The starting design was a 67-residue minibinder set against a 2Fe-2S iron-sulfur cluster binding domain-containing protein from Myxococcia. All structures and effects described here were computed, by comparing predicted models of the complex, and none was measured.

Target sequence: MATVRFLNTDDGEVEVEVPLGTSLLEAAQKAHAPEGSACGGVCACSTCHVHVKKGLNLLSEMEDEENDILDKAFDVEAVSRLGCQAKVEREGVLEVVITRESYETWYNEHPKERHARDERIKLTGSPRTRP

Starting binder sequence: DVVEIIIQILENIIQKAKPGIKTARQQRRLRRRIIRQLRQLREAGIISEKQYDFLKDFFSIKILKLL

This is the structural model for those sequences.
Amino acid sequence: MATVRFLNTDDGEVEVEVPLGTSLLEAAQKAHAPEGSACGGVCACSTCHVHVKKGLNLLSEMEDEENDILDKAFDVEAVSRLGCQAKVEREGVLEVVITRESYETWYNEHPKERHARDERIKLTGSPRTRP
Amino acid sequence: DVVEIIIQILENIIQKAKPGIKTARQQRRLRRRIIRQLRQLREAGIISEKQYDFLKDFFSIKILKLL
Repeated sequence: MATVRFLNTDDGEVEVEVPLGTSLLEAAQKAHAPEGSACGGVCACSTCHVHVKKGLNLLSEMEDEENDILDKAFDVEAVSRLGCQAKVEREGVLEVVITRESYETWYNEHPKERHARDERIKLTGSPRTRP
Repeated sequence: DVVEIIIQILENIIQKAKPGIKTARQQRRLRRRIIRQLRQLREAGIISEKQYDFLKDFFSIKILKLL
């Protein structure tokens, strides 16, 4: 098992425990973190782009297809991965930041949740689902 | 020993590349290149899985500090 901590969800830091072989996109789905996936996780787009602030070496190696997409992505950093391609291969703690593109893509894909978030912001000034 | 030789070779490659590393994208590509070489050495049986994990961590720290 590995701990995947998403640092910048609408509820702040959220973490989940996942078995080895789990992708960061699957971990985000388990954590209910807004990591988008416009191509459905088939490595055809950069909308699952995350920054792995801790534990980058616990993940599977970046293959050529992922590298090619990241070479053209927005906000690329040395710790960039595509969440659908990066699978946890060693136990430990990962700290993951969801990129702005990925966050916006998730809400574009989930308009009912976007509306609910916008209402929470209007009513409370915060996107949090918990007070 | 084999780990010391690998460290000397890869540190030399990193130092020669260092003046050309100006962006996070270049830094990411250098790290990927170095780690792929370590993976090849592990697959060839030249280093163990534990040595691979150590060297991967060692070089990632060096490369991520270049900017």

The binder lay with its second and third helices against a largely acidic surface of loops and short helices. From helix 2, Arg28 formed a salt bridge with the target's Asp71, Arg32 and Arg36 with Asp64, and Arg39 with Glu63, while Arg25 hydrogen-bonded to the target backbone. From helix 3, Asp53 and Asp57 paired with the target's Arg90, and Leu64 rested on its Ala78 and Val79.

Substitutions refer to the binder, and each variant was compared with its parent, the best design up to that point.

## Variant 1: R32I

R32I was predicted to be deleterious. In the parent, Arg32 of helix 2 bridged to the target's Asp64, hydrogen-bonded to the Met62 backbone and lay against Met62 and Asn67. Isoleucine can make neither polar interaction, which probably explains why the variant could not be placed reliably on the target.

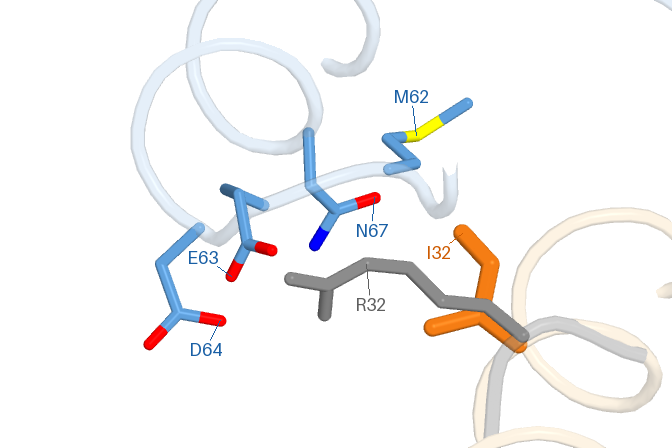
R32I beside the target's Met62, Glu63, Asp64 and Asn67, with the old side chain in gray, the new one in orange and target residues in blue. Throughout, dashed lines are the polar contacts of just the one model drawn; the discussion ignores those that don't recur across predictions.

## Variant 2: A24F and R39Q

The predicted effect of A24F with R39Q was negative. Both lie in helix 2, where Ala24 had touched the target's Glu77 and Arg39 had contacted Glu61 and paired with Glu63. The variant's binding mode was uncertain. Either crowding by the phenyl ring or the loss of a positive charge could have been responsible.

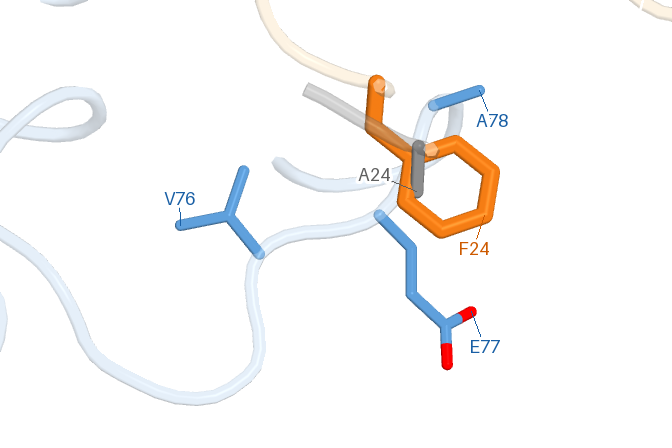
A24F with the target's Val76, Glu77 and Ala78.

## Variant 3: I13V

I13V was predicted to be neutral. Neither side chain at this helix 1 position made a lasting contact with the target, and the loss of a methylene group was apparently tolerated. The parent was retained.

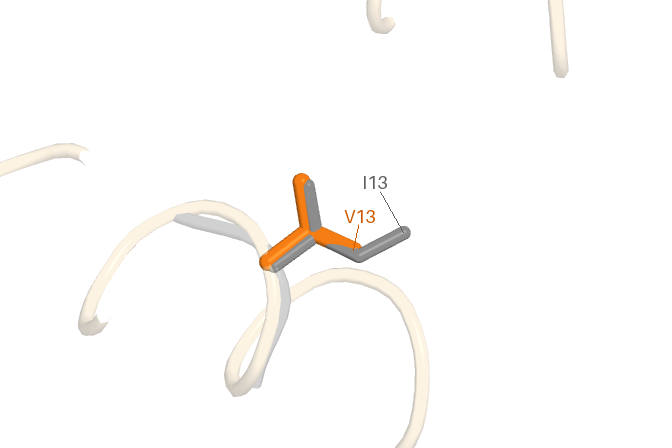
I13V, with no target residue near enough to be shown.

## Variant 4: R25Y

For R25Y, the predicted effect was negative. Arg25, in helix 2, had hydrogen-bonded to the backbone of the target's Leu70, Asp71 and Ala73 and lain against Asp71 and Val76. A guanidinium group can serve several backbone carbonyls at once, which a tyrosine hydroxyl cannot. This may be why no dependable placement emerged.

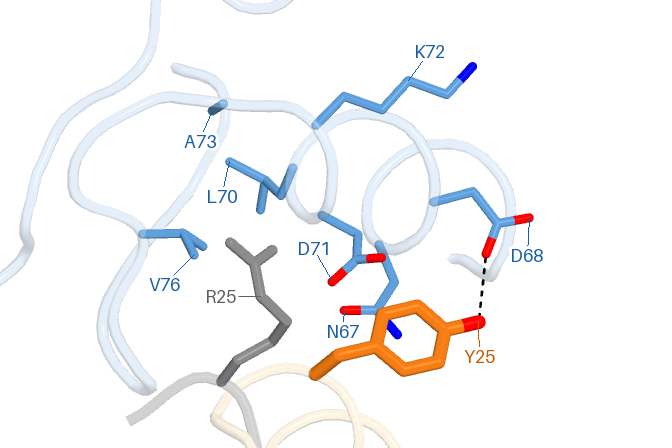
R25Y with the target's Leu70, Asp71, Lys72, Ala73 and Val76.

## Variant 5: R31Y and Y52R

Together, R31Y and Y52R were predicted to be strongly beneficial. In helix 2, Tyr31 kept the contact that arginine had made with the target's Leu56 but not the hydrogen bond to Asn57. In helix 3, Arg52 gave up the tyrosine's hydrogen bond to the target's Glu61 and only grazed Glu89.

Neighboring contacts also shifted. The binder's Lys56 was no longer close to the like-charged Arg90 of the target, and gained a salt bridge to Glu89 and a hydrogen bond to the Leu59 backbone. The binder's Leu64 now reached the target's Leu56, while Arg39 lost its bridge to Glu63 and Ser60 its hydrogen bond to Asn57. Better nonpolar packing and charge pairing plausibly outweighed these losses, although neither substitution could be credited alone. Both were carried forward.

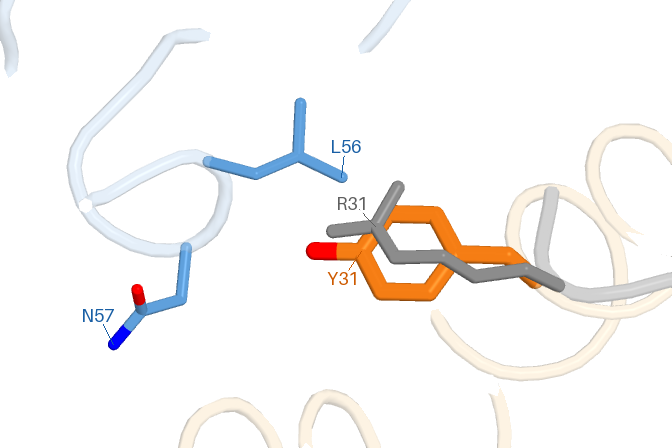
R31Y with the target's Leu56 and Asn57.

## Variant 6: R28F and L64T

Combining R28F with L64T had a large negative predicted effect. Arg28 in helix 2 had bridged to the target's Asp71, hydrogen-bonded to Asn67 and contacted Met62 and Ala78. Leu64 in helix 3 had covered the target's Leu56, Ala78 and Val79. The complex became poorly defined, perhaps because phenylalanine lacks the charge for the first site, threonine lacks the nonpolar bulk for the second, or both.

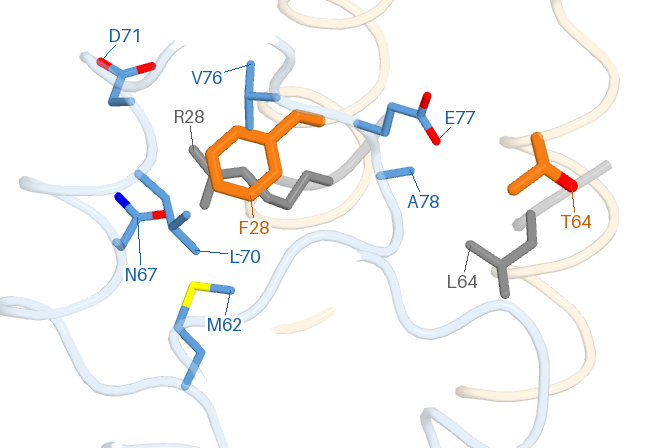
R28F and L64T, with target residues including Met62, Asn67, Asp71 and Ala78.

## Variant 7: R32P and D53A

R32P with D53A was predicted to be strongly deleterious. The pair removed the salt bridges from Arg32 to the target's Asp64 and from Asp53 to its Arg90, and no reliable binding mode remained. Proline may also have distorted helix 2, since it cannot donate a backbone hydrogen bond.

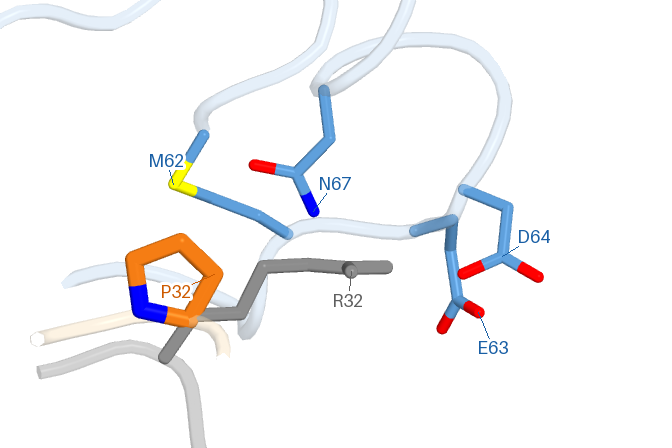
R32P with the target's Met62, Glu63, Asp64 and Asn67.

## Variant 8: A24D and R28I

The predicted effect of A24D and R28I was strongly negative. The binder's position on the target was unresolved, but both substitutions suited an acidic surface poorly in principle. One put a carboxylate where Ala24 had touched the target's Glu77, and the other removed Arg28's polar links to Asn67 and Asp71. Their contributions could not be separated.

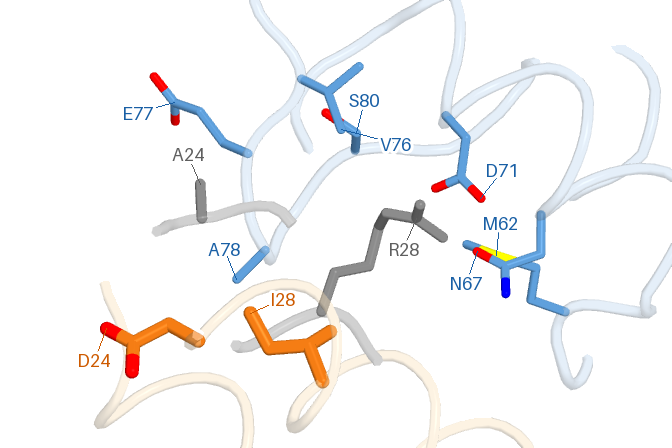
R28I and A24D, with target residues including Met62, Asn67, Asp71 and Glu77.

## Variant 9: Q27V and R36S

Q27V with R36S, both in helix 2, was predicted to be beneficial. Val27 lay against the target's Ala78 as glutamine had, offering a fully nonpolar side chain to a methyl group. Ser36 only brushed the target's Glu61, whereas Arg36 had bridged to Glu61 and Asp64.

Elsewhere, Arg25 gained a salt bridge to the target's Asp71 but lost its contacts with the Ala73 backbone and Val76, and Arg28 lost contact with Ala78. These changes did not clearly explain the gain, but they suggested that Arg36's salt bridges were dispensable. Both substitutions entered the parent.

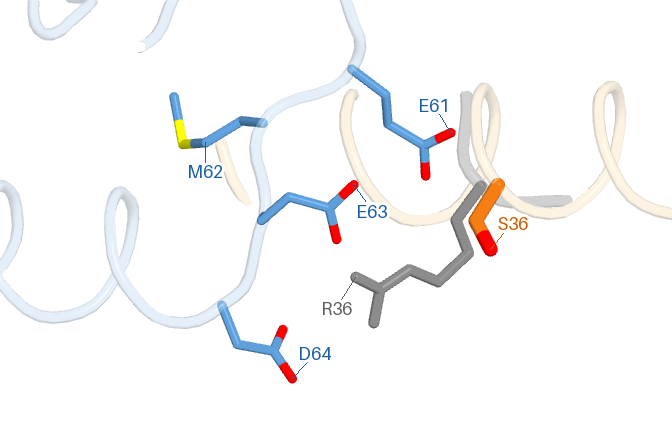
R36S with the target's Glu61, Met62, Glu63 and Asp64.

## Variant 10: D53Y

On its own, D53Y was predicted to be strongly deleterious. Tyr53 in helix 3 still rested against the target's Arg90, but the aspartate's salt bridge was gone. Contact alone thus appeared insufficient, and the negative charge was probably what mattered at this basic spot.

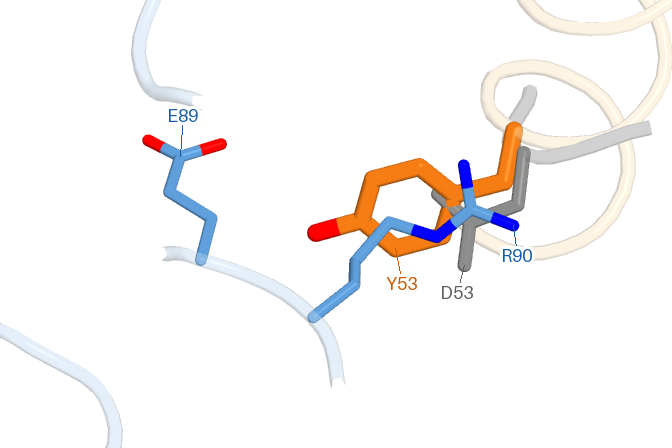
D53Y with the target's Glu89 and Arg90.

## Variant 11: R32Y and I35L

A large negative effect was predicted for R32Y with I35L. Tyr32 lay against the target's Glu61 and Met62, without the arginine's bridge to Asp64, hydrogen bond to the Met62 backbone or contact with Asn67. Leu35, a turn further along helix 2, touched Glu61 as isoleucine had, and the binder's Leu64 lost contact with the target's Val79. Given the R32I result, the missing arginine was the likelier cause, though I35L was not tested alone.

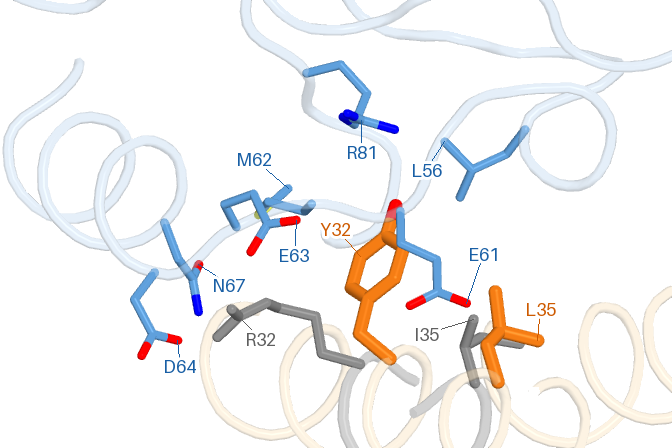
R32Y and I35L, with target residues including Glu61, Met62, Asp64 and Asn67.

## Variant 12: A24R and D57S

The pairing of A24R and D57S was predicted to be strongly deleterious. The binder's Asp57, in helix 3, had hydrogen-bonded to the target's Asn57 and bridged to Arg90, and serine cannot supply that charge. Arg24 might have complemented the target's Glu77, but might equally have been too large for the alanine's place. With no trustworthy model of the complex, the cause remained open.

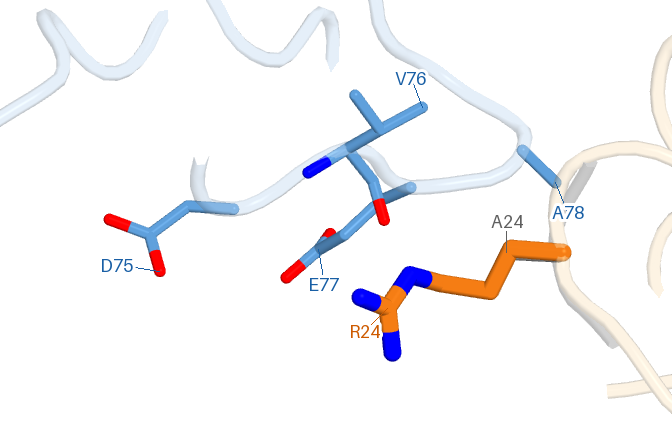
A24R, with the variant laid onto the parent's pose, beside the target's Asp75, Val76, Glu77 and Ala78.

## Variant 13: A24I and L64R

For A24I with L64R, the predicted effect was large and negative. Isoleucine added branched bulk at the contact with the target's Glu77, and arginine brought a charge to the nonpolar patch of Leu56, Ala78 and Val79 that leucine had covered. Either could explain why the binder no longer settled into a clear position.

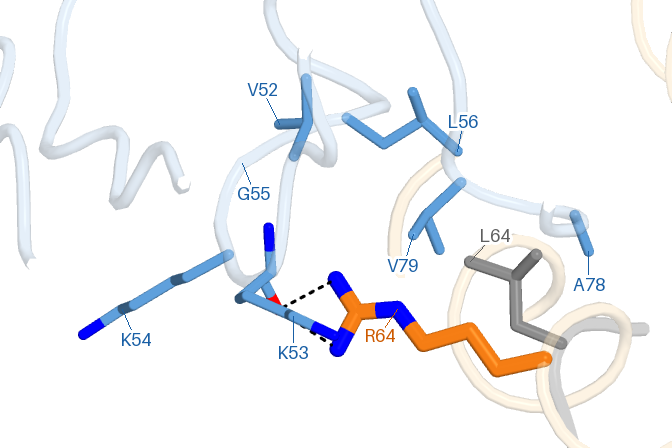
L64R, with target residues including Leu56, Ala78 and Val79.

## Variant 14: S60T

S60T was predicted to be beneficial. Ser60 in helix 3 had made only marginal contact with the target's Asn57, whereas Thr60 sat firmly against it. The added methyl group probably filled a small gap while the hydroxyl was preserved. This variant became the parent.

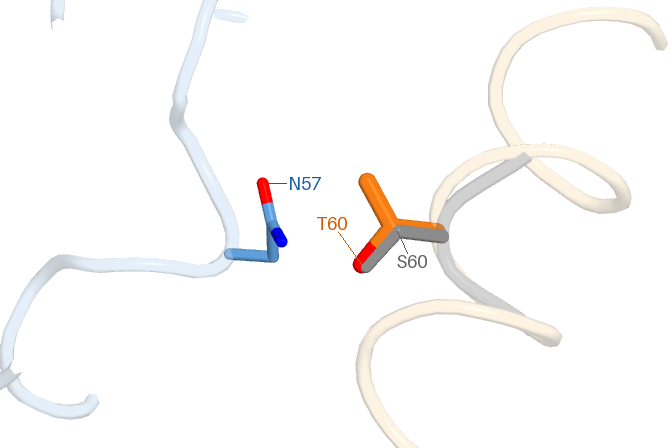
S60T with the target's Asn57.

## Variant 15: R25Y and K56Y

R25Y combined with K56Y gave a strongly negative predicted effect. In this parent, Arg25 hydrogen-bonded to the backbone of the target's Asp71 and Ala73, while Lys56 contacted Asn57, bonded to the Leu59 backbone and bridged to Glu89. The variant had no well-defined binding mode. R25Y had already been unfavorable alone, so the share due to K56Y was unknown.

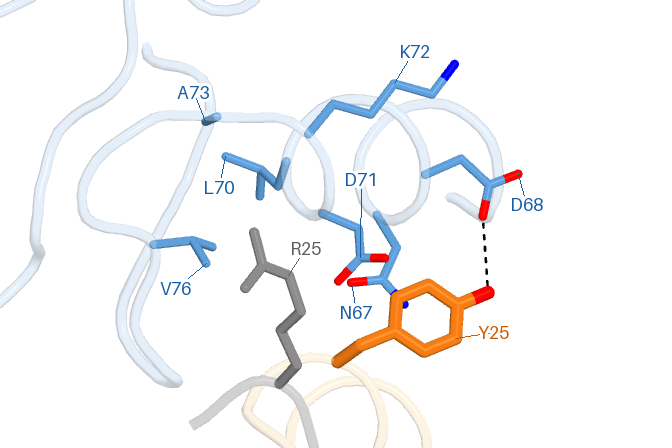
R25Y, with target residues including Asp71, Ala73 and Val76.

## Variant 16: L10E

The substitution L10E was predicted to be deleterious. Neither residue at this helix 1 position held a steady contact with the target, although Arg25 lost its packing against the target's Asp71 and Arg28 regained contact with Ala78. The effect was presumably indirect, with a charge in place of leucine perhaps disturbing the binder's own fold.

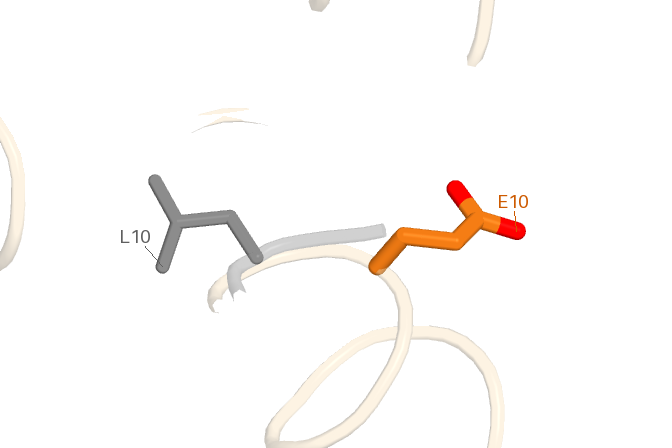
L10E, with no target residue within drawing range.

## Variant 17: K56M and I61P

K56M with I61P, both in helix 3, was predicted to be neutral. Met56 kept the contact with the target's Asn57 but lost the lysine's links to Glu89 and the Leu59 backbone. Binder position 61 made no persistent target contact before or after. The lysine's polar interactions therefore seemed nonessential, unless the proline offset their loss. Neither substitution was kept.

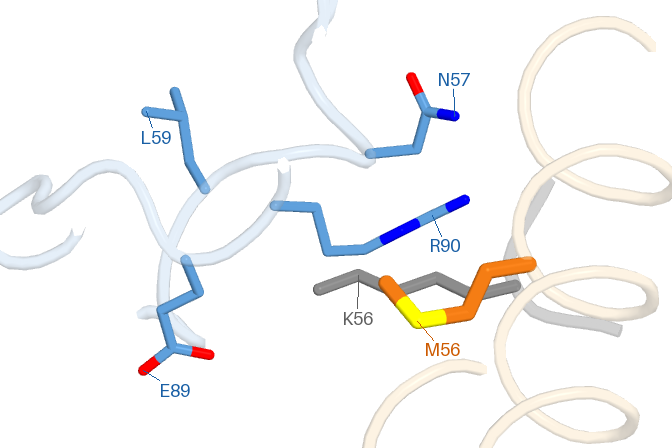
K56M with the target's Asn57, Leu59, Glu89 and Arg90.

## Variant 18: F58Y

No appreciable effect was predicted for F58Y. Neither ring at this helix 3 position engaged the target consistently, so the added hydroxyl probably had little to offer the interface. The parent was unchanged.

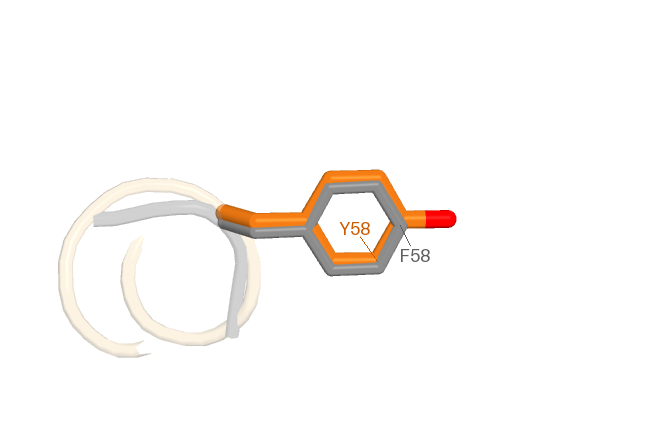
F58Y, with no target residue close enough to appear.

## The final design and what the target favored

The best design was variant 14, carrying Q27V, R31Y, R36S, Y52R and S60T. Its interface was modelled with confidence and was predicted to be much better than that of the starting design.

Final binder sequence: DVVEIIIQILENIIQKAKPGIKTARQVRRLYRRIISQLRQLREAGIISEKQRDFLKDFFTIKILKLL

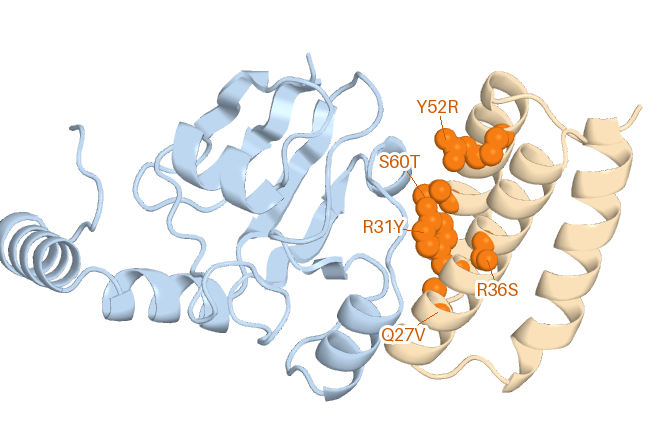
The final complex, with the target in pale blue, the binder in pale orange and side chains that differ from the start as orange spheres.

The predictions favored matched charges on both helices. Helix 2 needed arginine at position 25, facing the target's backbone at Asp71 and Ala73, and at position 32, facing Asp64 and Met62. Arg28, paired with the target's Asp71, also appeared important, although it was never changed alone. Helix 3 needed an acidic residue at position 53 for the target's Arg90, and probably at position 57 too. Arg52 and Lys56 both bridged to the target's Glu89 in the final model, but the lysine seemed replaceable, as did the arginine at position 36.

Close packing was favored around these charges. Thr60 against the target's Asn57 was the only gain traced to a single substitution. With less direct support, the predictions favored Tyr31 on the target's Leu56, Val27 on Ala78, and Leu64 over Leu56, Ala78 and Val79.

They argued against replacing the arginines at 25, 28 and 32 or the aspartate at 53 with aliphatic or aromatic residues, and against a negative charge at position 10. Every variant that enlarged Ala24 or made Leu64 polar also fared worse, though always alongside another substitution, so keeping position 24 small and position 64 nonpolar was the cautious reading.